Substitutions in a helical minibinder against a RelE/ParE family toxin

The starting design was a 75-residue minibinder that lay with its second and third helices against a type II toxin-antitoxin system RelE/ParE family toxin from Gordonibacter urolithinfaciens. All structures and binding outcomes here were computed, with each outcome judged from a predicted interface rather than measured.

Target sequence: MPKVIISEEFVEATAEVYSERVFNDLYRLVEMLEALPELGSTELPYAIKKRFGKDCRKIVIAPFDILYRYDKVEDTVYVAALIHQRRVH

Starting binder sequence: MMTVDEAVEEFRERAREILENSGGKSAEEVTEELYDLFFRYVGSLGELPADDQRRVRRRAKDIAMRMVDEVRRAA

Modelled complex:
Amino acid sequence: MPKVIISEEFVEATAEVYSERVFNDLYRLVEMLEALPELGSTELPYAIKKRFGKDCRKIVIAPFDILYRYDKVEDTVYVAALIHQRRVH
Amino acid sequence: MMTVDEAVEEFRERAREILENSGGKSAEEVTEELYDLFFRYVGSLGELPADDQRRVRRRAKDIAMRMVDEVRRAA
Repeated sequence: MPKVIISEEFVEATAEVYSERVFNDLYRLVEMLEALPELGSTELPYAIKKRFGKDCRKIVIAPFDILYRYDKVEDTVYVAALIHQRRVH
Repeated sequence: MMTVDEAVEEFRERAREILENSGGKSAEEVTEELYDLFFRYVGSLGELPADDQRRVRRRAKDIAMRMVDEVRRAA
């Protein structure tokens, strides 16, 4: 199973999630990435790829986007950010 | 049944163990372990009431980030 590394930005954001259901979905998603690290979409805006890398992937758990990267060589998932969808507009 | 204070103290104790066992590890490695512990621990709080889970999550985040700051300063 891949190693999972959780960014400081993600830690800060998850503490501010108000809904217990949303947080539990985020928790389960990270566990799912240990089994299926390539699950997320790679179709991302250029601005996101510039900030987080061209290999960045997205999964949606409304109202949030979860941004992560999977390094196949090191078999490592980097959980990079949790972004509120309204704040991206 | 665990209270908010007891849950926060349990997290603090586990985080302290990471620091105590950090000999030979880089600051980055210790940081990764502390943030992994944070996320795994707060994800395990599903038996607490929602408000209590949020309170533990906020307090645990503050503890973890303060310890990370200390680790980075010592590096």

Binder helix 2 ran from the target's strand at K3 to I6 across a largely nonpolar surface that included F10, V11, F23, Y27 and V30. Binder helix 3 faced the target's helix from E8 to E16 and the loop at V17 and Y18, offering several basic side chains to this acidic region. Each candidate was made by substituting binder residues in the best design so far and was compared with it.

The first candidate combined E32D, Y35I and F39M in helix 2. E32 had formed a salt bridge with target K3, Y35 had hydrogen-bonded to target E8, and F39 had nestled among target I6, F10, F23, Y27 and V30. The result was a large predicted loss. The salt bridge and hydrogen bond disappeared, and M39 fell short of target Y27 and V30, but no single substitution could be blamed.

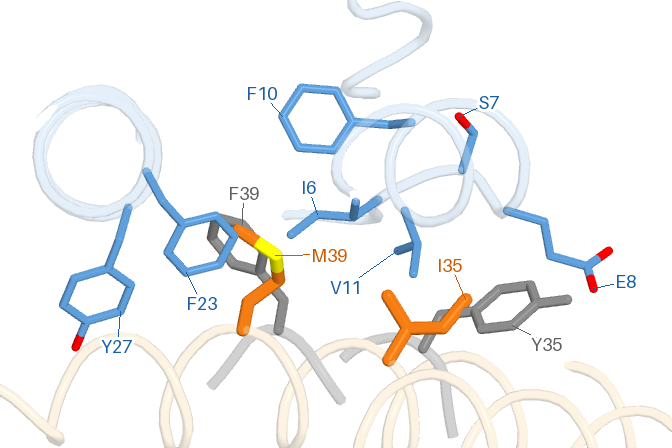
F39M and Y35I near target I6, E8, F10 and F23, with old side chains gray, new ones orange and target residues blue. Throughout, dashed lines are the polar contacts of just the one model drawn; the text follows the consensus of the predictions, so the two can differ.

G43Y placed a ring in helix 2 where glycine had only grazed target F23 and Y27. Predicted binding was weaker. Y43 met target F23, L26 and Y27 while binder F39 lost F23, so the two rings may have competed for space.

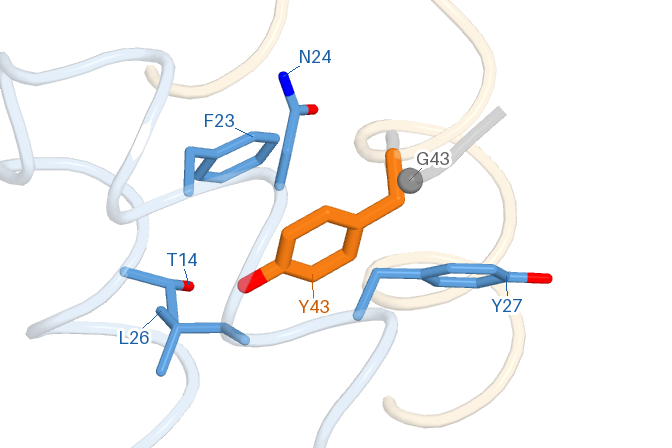
G43Y beside target F23, L26 and Y27.

R57W replaced a helix 3 arginine that had hydrogen-bonded to the backbone of target T14 and V17 and rested against A15 and F23. Predicted affinity decreased sharply, and no reliable binding arrangement emerged. Arginine can donate hydrogen bonds to several backbone carbonyls at once, which a rigid indole probably could not reproduce.

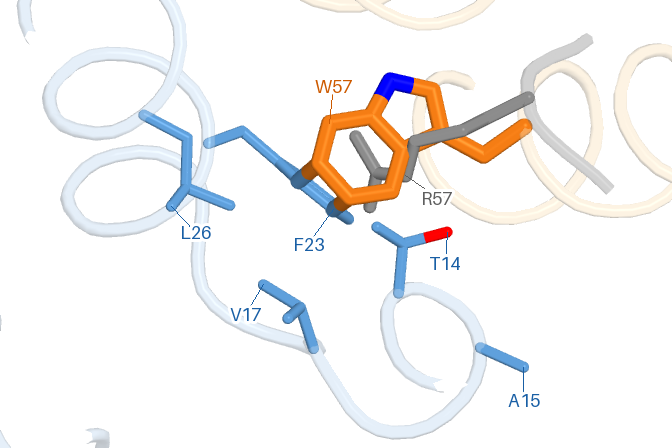
R57W beside target T14, A15, V17 and F23.

R40I removed the helix 2 side chain that had paired with target E34. This was predicted to be very harmful. I40 only brushed target Y27, suggesting that a short, branched, uncharged residue was ill suited to this partly polar edge.

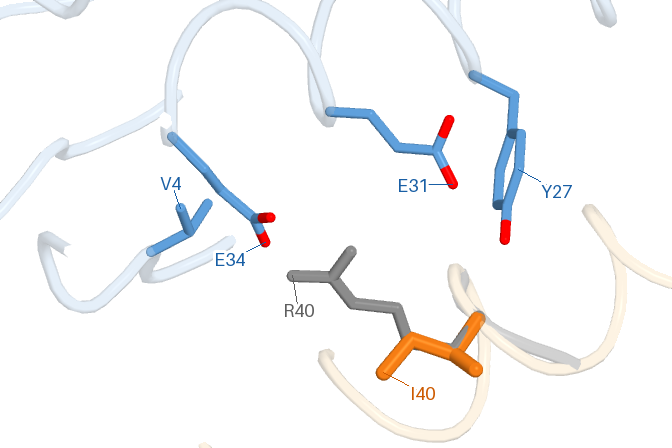
R40I near target Y27, E31 and E34.

The next candidate carried E32Q, R57F and R58E, at positions that had engaged target K3, the backbone of T14 and V17, and E16, respectively. Predicted binding was far weaker, and the placement of the binder became uncertain. F57 lacked side-chain hydrogen-bond donors and E58 could repel target E16, so either might have contributed.

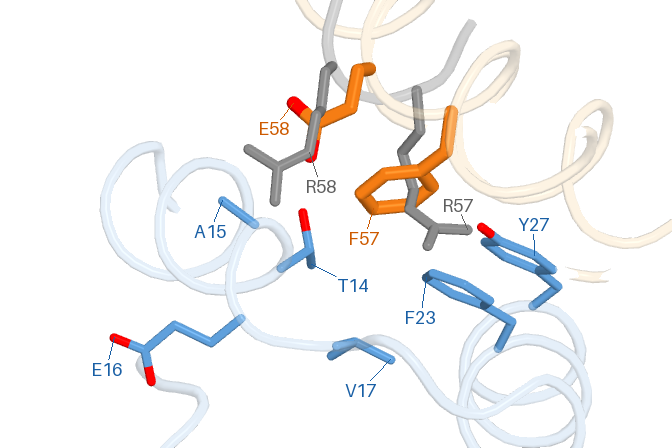
R57F and R58E near target T14, E16, V17 and F23.

F38V, F39S and G43K altered the middle of helix 2, where F38 had touched target V11, F39 had filled the nonpolar patch, and G43 had skimmed F23 and Y27. A large predicted loss followed, with no dependable model of the complex. Removing both rings plausibly left too little nonpolar surface to bury.

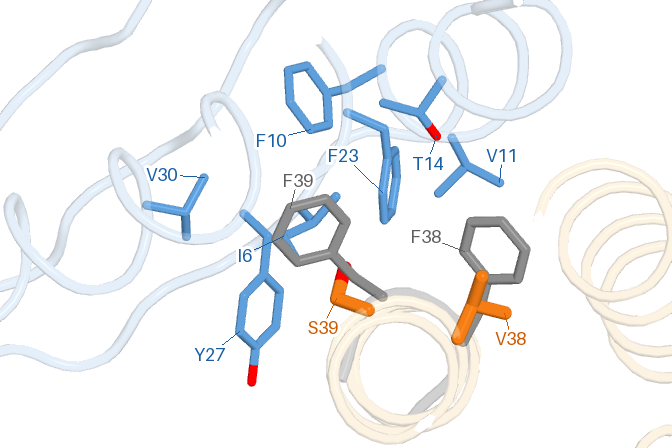
F39S and F38V laid onto the earlier design's pose, near target I6, F10, V11 and F23.

F39I by itself exchanged the ring among target I6, F10, F23, Y27 and V30 for a branched aliphatic group. It was predicted to be harmless, though not adopted. I39 kept target I6, F10 and F23, while binder F38 reached F23 and binder R40 reached Y27. Aromaticity therefore seemed dispensable when nonpolar packing continued.

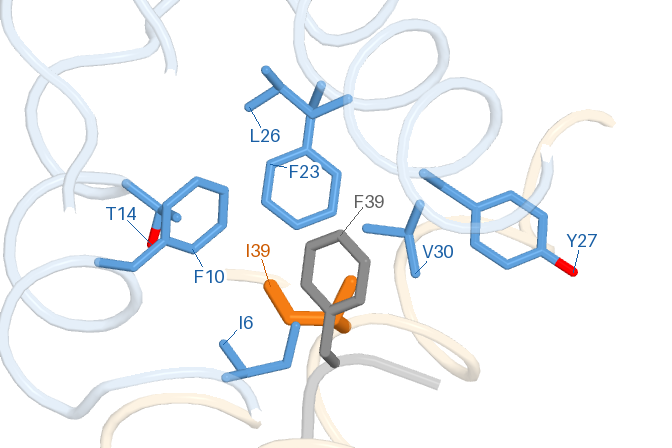
F39I among target I6, F10, F23, Y27 and V30.

E32D, F39H, M65F and R72K spanned both helices. E32 had paired with target K3, F39 had occupied the nonpolar patch, M65 had lain against target E8 and E12, and R72 had paired with E8. The set was expected to reduce affinity greatly, and gave no trustworthy pose. Burying a polar histidine was one possible cause.

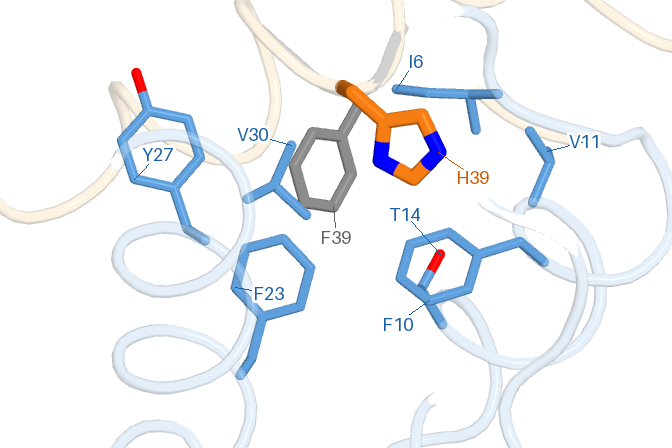
F39H laid onto the earlier design's pose, among target I6, F10, F23 and Y27.

F39S was then tested alone, again at the ring that had spanned the patch from target I6 to V30. Predicted affinity decreased steeply, and the binder could not be placed with confidence. Set beside F39I, this suggested that the position needed nonpolar bulk, which serine could not supply.

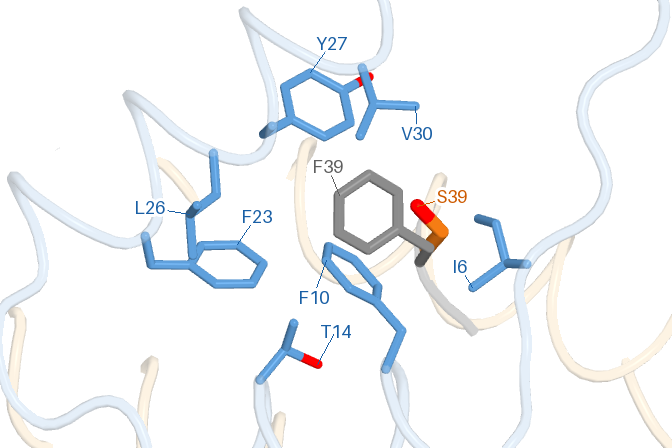
F39S laid onto the earlier design's pose, among target I6, F10, F23 and V30.

E32N shortened and neutralized the residue that had paired with target K3 and touched I5. This was a predicted gain, and the candidate became the best design so far. N32 kept target I5 without the salt bridge, and binder R40 gained target Y27. These contacts did not clearly explain the gain, though a neutral amide may be easier to bury beside a strand than a carboxylate.

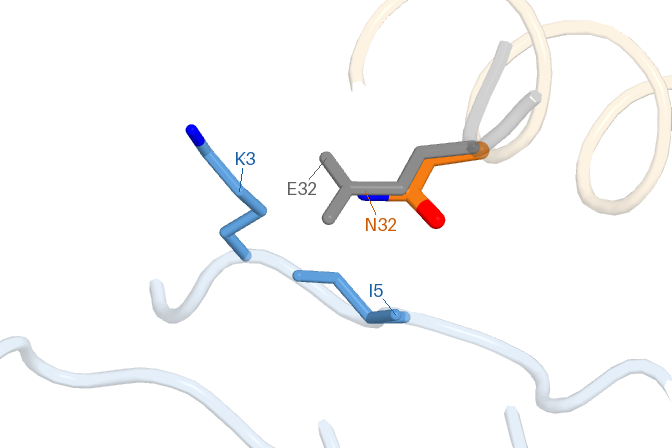
E32N beside target K3 and I5.

On that background came Y35L, F39Y, R57E and K61E. Y35 had touched target E8 and V11, F39 the nonpolar patch, R57 the backbone of T14 and V17, and K61 the side of V11. They were predicted to be severely harmful, leaving no convincing complex. Turning basic residues acidic opposite an acidic surface was a likely factor, as was burying the hydroxyl of Y39.

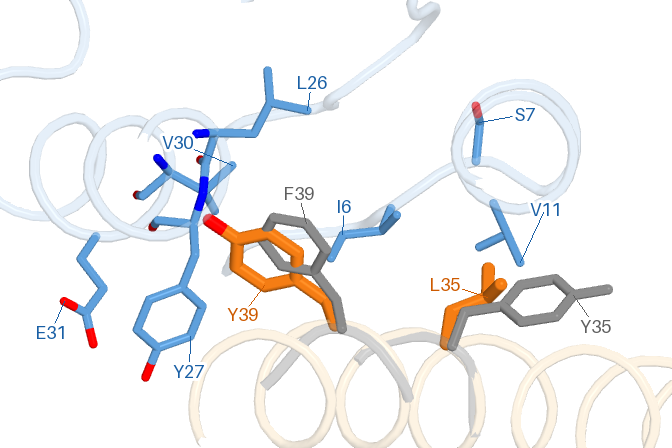
F39Y and Y35L laid onto the earlier design's pose, near target I6, V11, Y27 and V30.

G43Y was tried again with N32 present, the glycine having made only glancing contact with target F23, N24 and Y27. Predicted binding was much weaker. Y43 packed against those residues, but binder F39 lost target F23 and binder R57 lost its hydrogen bond to target T14. In these surroundings the ring appeared to disturb existing contacts.

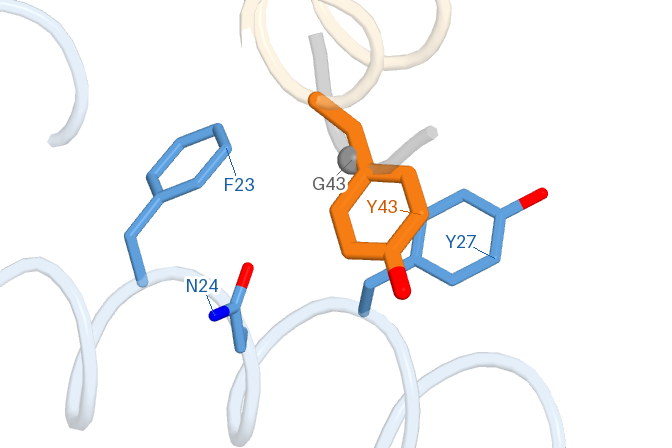
G43Y beside target F23, N24 and Y27.

D36E, A50V and M65F enlarged residues that had, in turn, grazed target V4 and I6, touched E20, and covered E8, V11 and E12. Predicted affinity decreased. V50 and F65 kept the same partners, while E36 came close to target E34, making charge repulsion a reasonable but unisolated explanation.

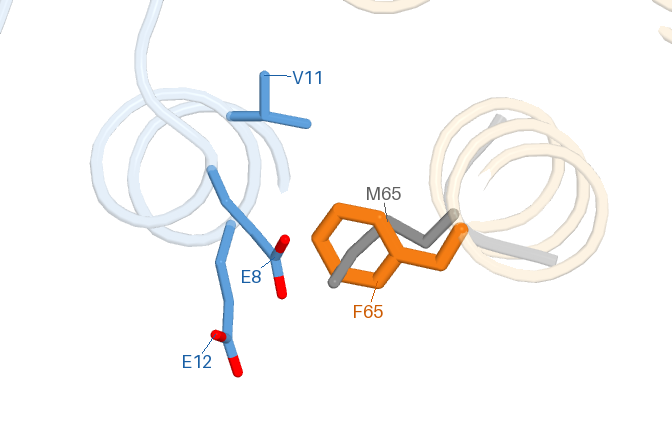
M65F beside target E8, V11 and E12.

Y35K, R40W and V42Y changed helix 2 positions that had contacted target E8 and V11, Y27 and E34, and F23, respectively. The candidate showed a large predicted loss and no well-defined pose. A charge beside target V11 or crowding by the new rings could have been responsible.

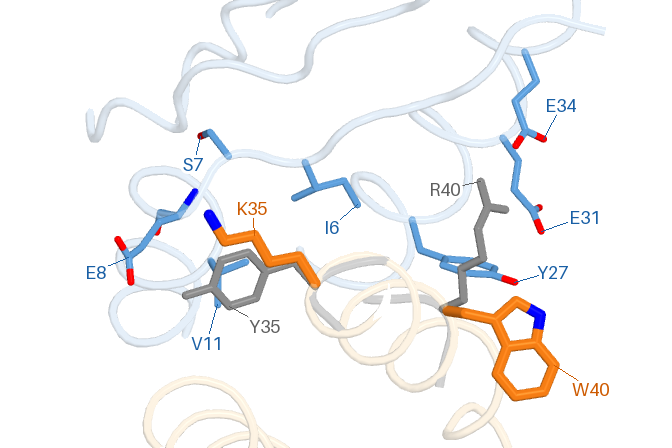
Y35K and R40W laid onto the earlier design's pose, near target E8, V11, Y27 and E34.

D36M, L37A and F38W altered consecutive residues of helix 2. D36 had hardly reached target V4 and I6, L37 had no persistent partner, and F38 had touched V11. Together they were expected to enhance affinity, and all were carried forward. M36 packed against target V4 and I6, and W38 spread over V11, T14 and A15. Broader nonpolar coverage probably helped, although the credit could not be divided.

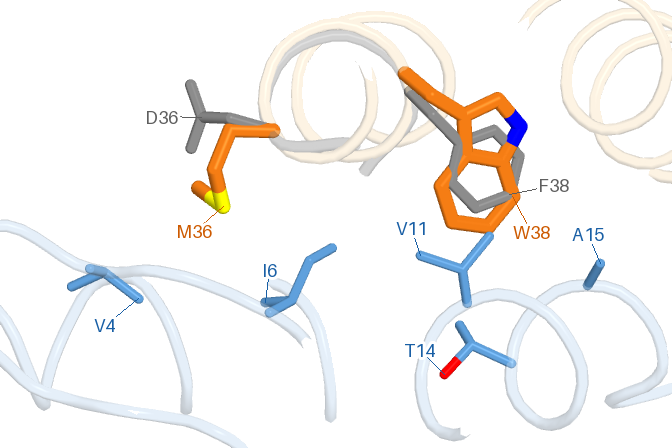
F38W and D36M near target V4, I6, V11, T14 and A15.

R40K, V42S, G43Y and V68A followed. R40 had paired with target E34, V42 had touched F23, G43 had skimmed F23 and Y27, and V68 had no lasting target contact. Predicted binding was stronger, making this the best design so far. K40 lay against target Y27 without the salt bridge, and S42 still touched F23. Y43 now met target N24, Y27 and R28, hydrogen-bonding to R28, while binder N32 hydrogen-bonded to the backbone of target V4 and I6.

Unlike in the earlier G43Y candidates, the tyrosine stayed clear of target F23. Its changed neighbors may have allowed this, but no candidate isolated the cause.

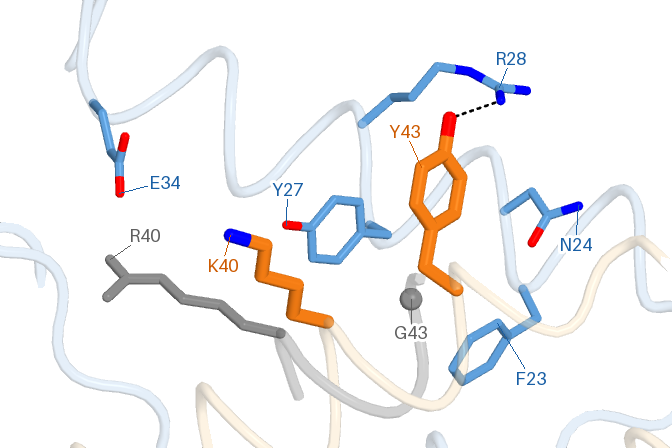
G43Y and R40K near target N24, Y27, R28 and E34.

N32R replaced the amide that had bonded to the backbone of target V4 and I6 and touched I5. It was predicted to be strongly harmful. R32 turned up beside target A15 and Y18, implying a shifted binder, and binder R54 and R58 lost their salt bridges to target E20 and E16. The long, charged side chain probably could not fit along the strand.

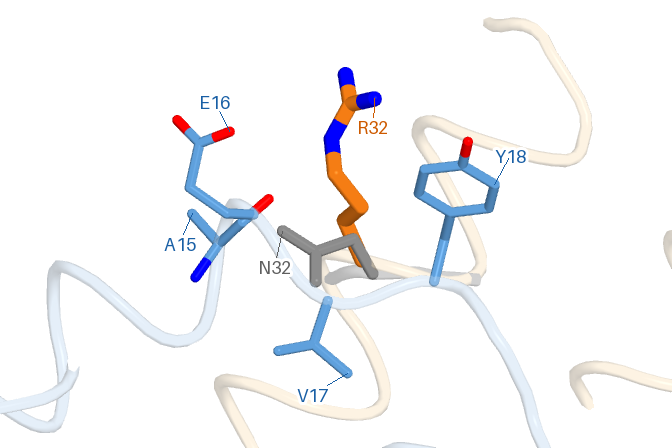
N32R with the old binder laid onto the new pose, near target A15, E16, V17 and Y18.

E29M, Y35L and K40R changed residues that had grazed target K3, packed against I6, E8 and V11 with a hydrogen bond to E8, and touched Y27, respectively. Predicted affinity was essentially unchanged, and they were not kept. M29 found no steady partner, L35 preserved the packing, and R40 stayed on target Y27. The tyrosine's hydrogen bond seemed dispensable, though a new salt bridge from binder K61 to target E12 may have compensated.

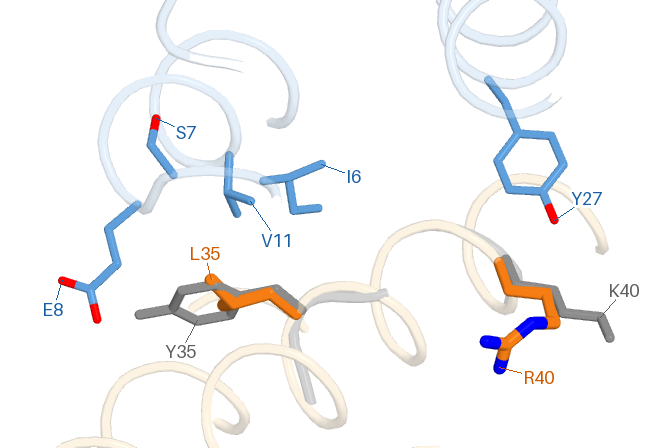
Y35L and K40R near target I6, E8, V11 and Y27.

The best design overall carried E32N, D36M, L37A, F38W, R40K, V42S, G43Y and V68A. Its modelled interface was confident, and its predicted binding was far stronger than that of the starting design.

Final binder sequence: MMTVDEAVEEFRERAREILENSGGKSAEEVTNELYMAWFKYSYSLGELPADDQRRVRRRAKDIAMRMADEVRRAA

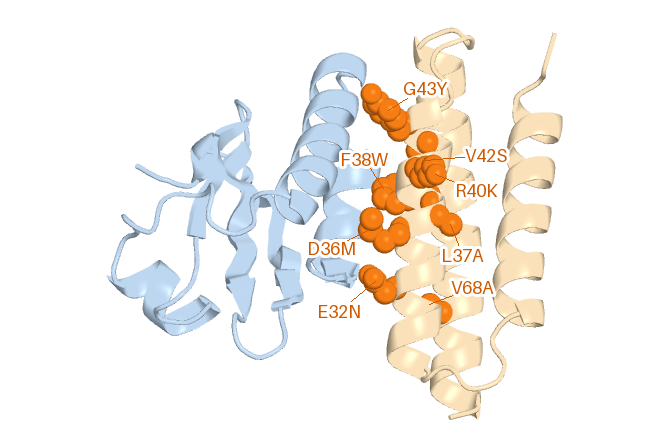
The whole final complex, with the target pale blue, the binder pale orange and side chains that differ from the start as orange spheres.

Against this target, the predictions favored a substantial nonpolar side chain, phenylalanine or isoleucine, at binder position 39, facing target I6, F10 and F23. Around it they accepted tyrosine or leucine at 35 and, as part of one group, favored methionine at 36 and tryptophan at 38. Position 32 did best with a small neutral amide along the target's strand, and position 40 with a long basic residue, even without a salt bridge to target E34. On helix 3, the predictions favored keeping R57 against the backbone of the target's loop, within a basic face of R54, R58, K61 and R72 opposite the target's glutamates.

They disfavored serine at binder position 39, arginine at 32, isoleucine at 40 and tryptophan at 57, as well as combinations that put new acidic residues near the target's own. Tyrosine at 43 was favored only in company with other substitutions, when it reached target R28 and left F23 to the binder's F39.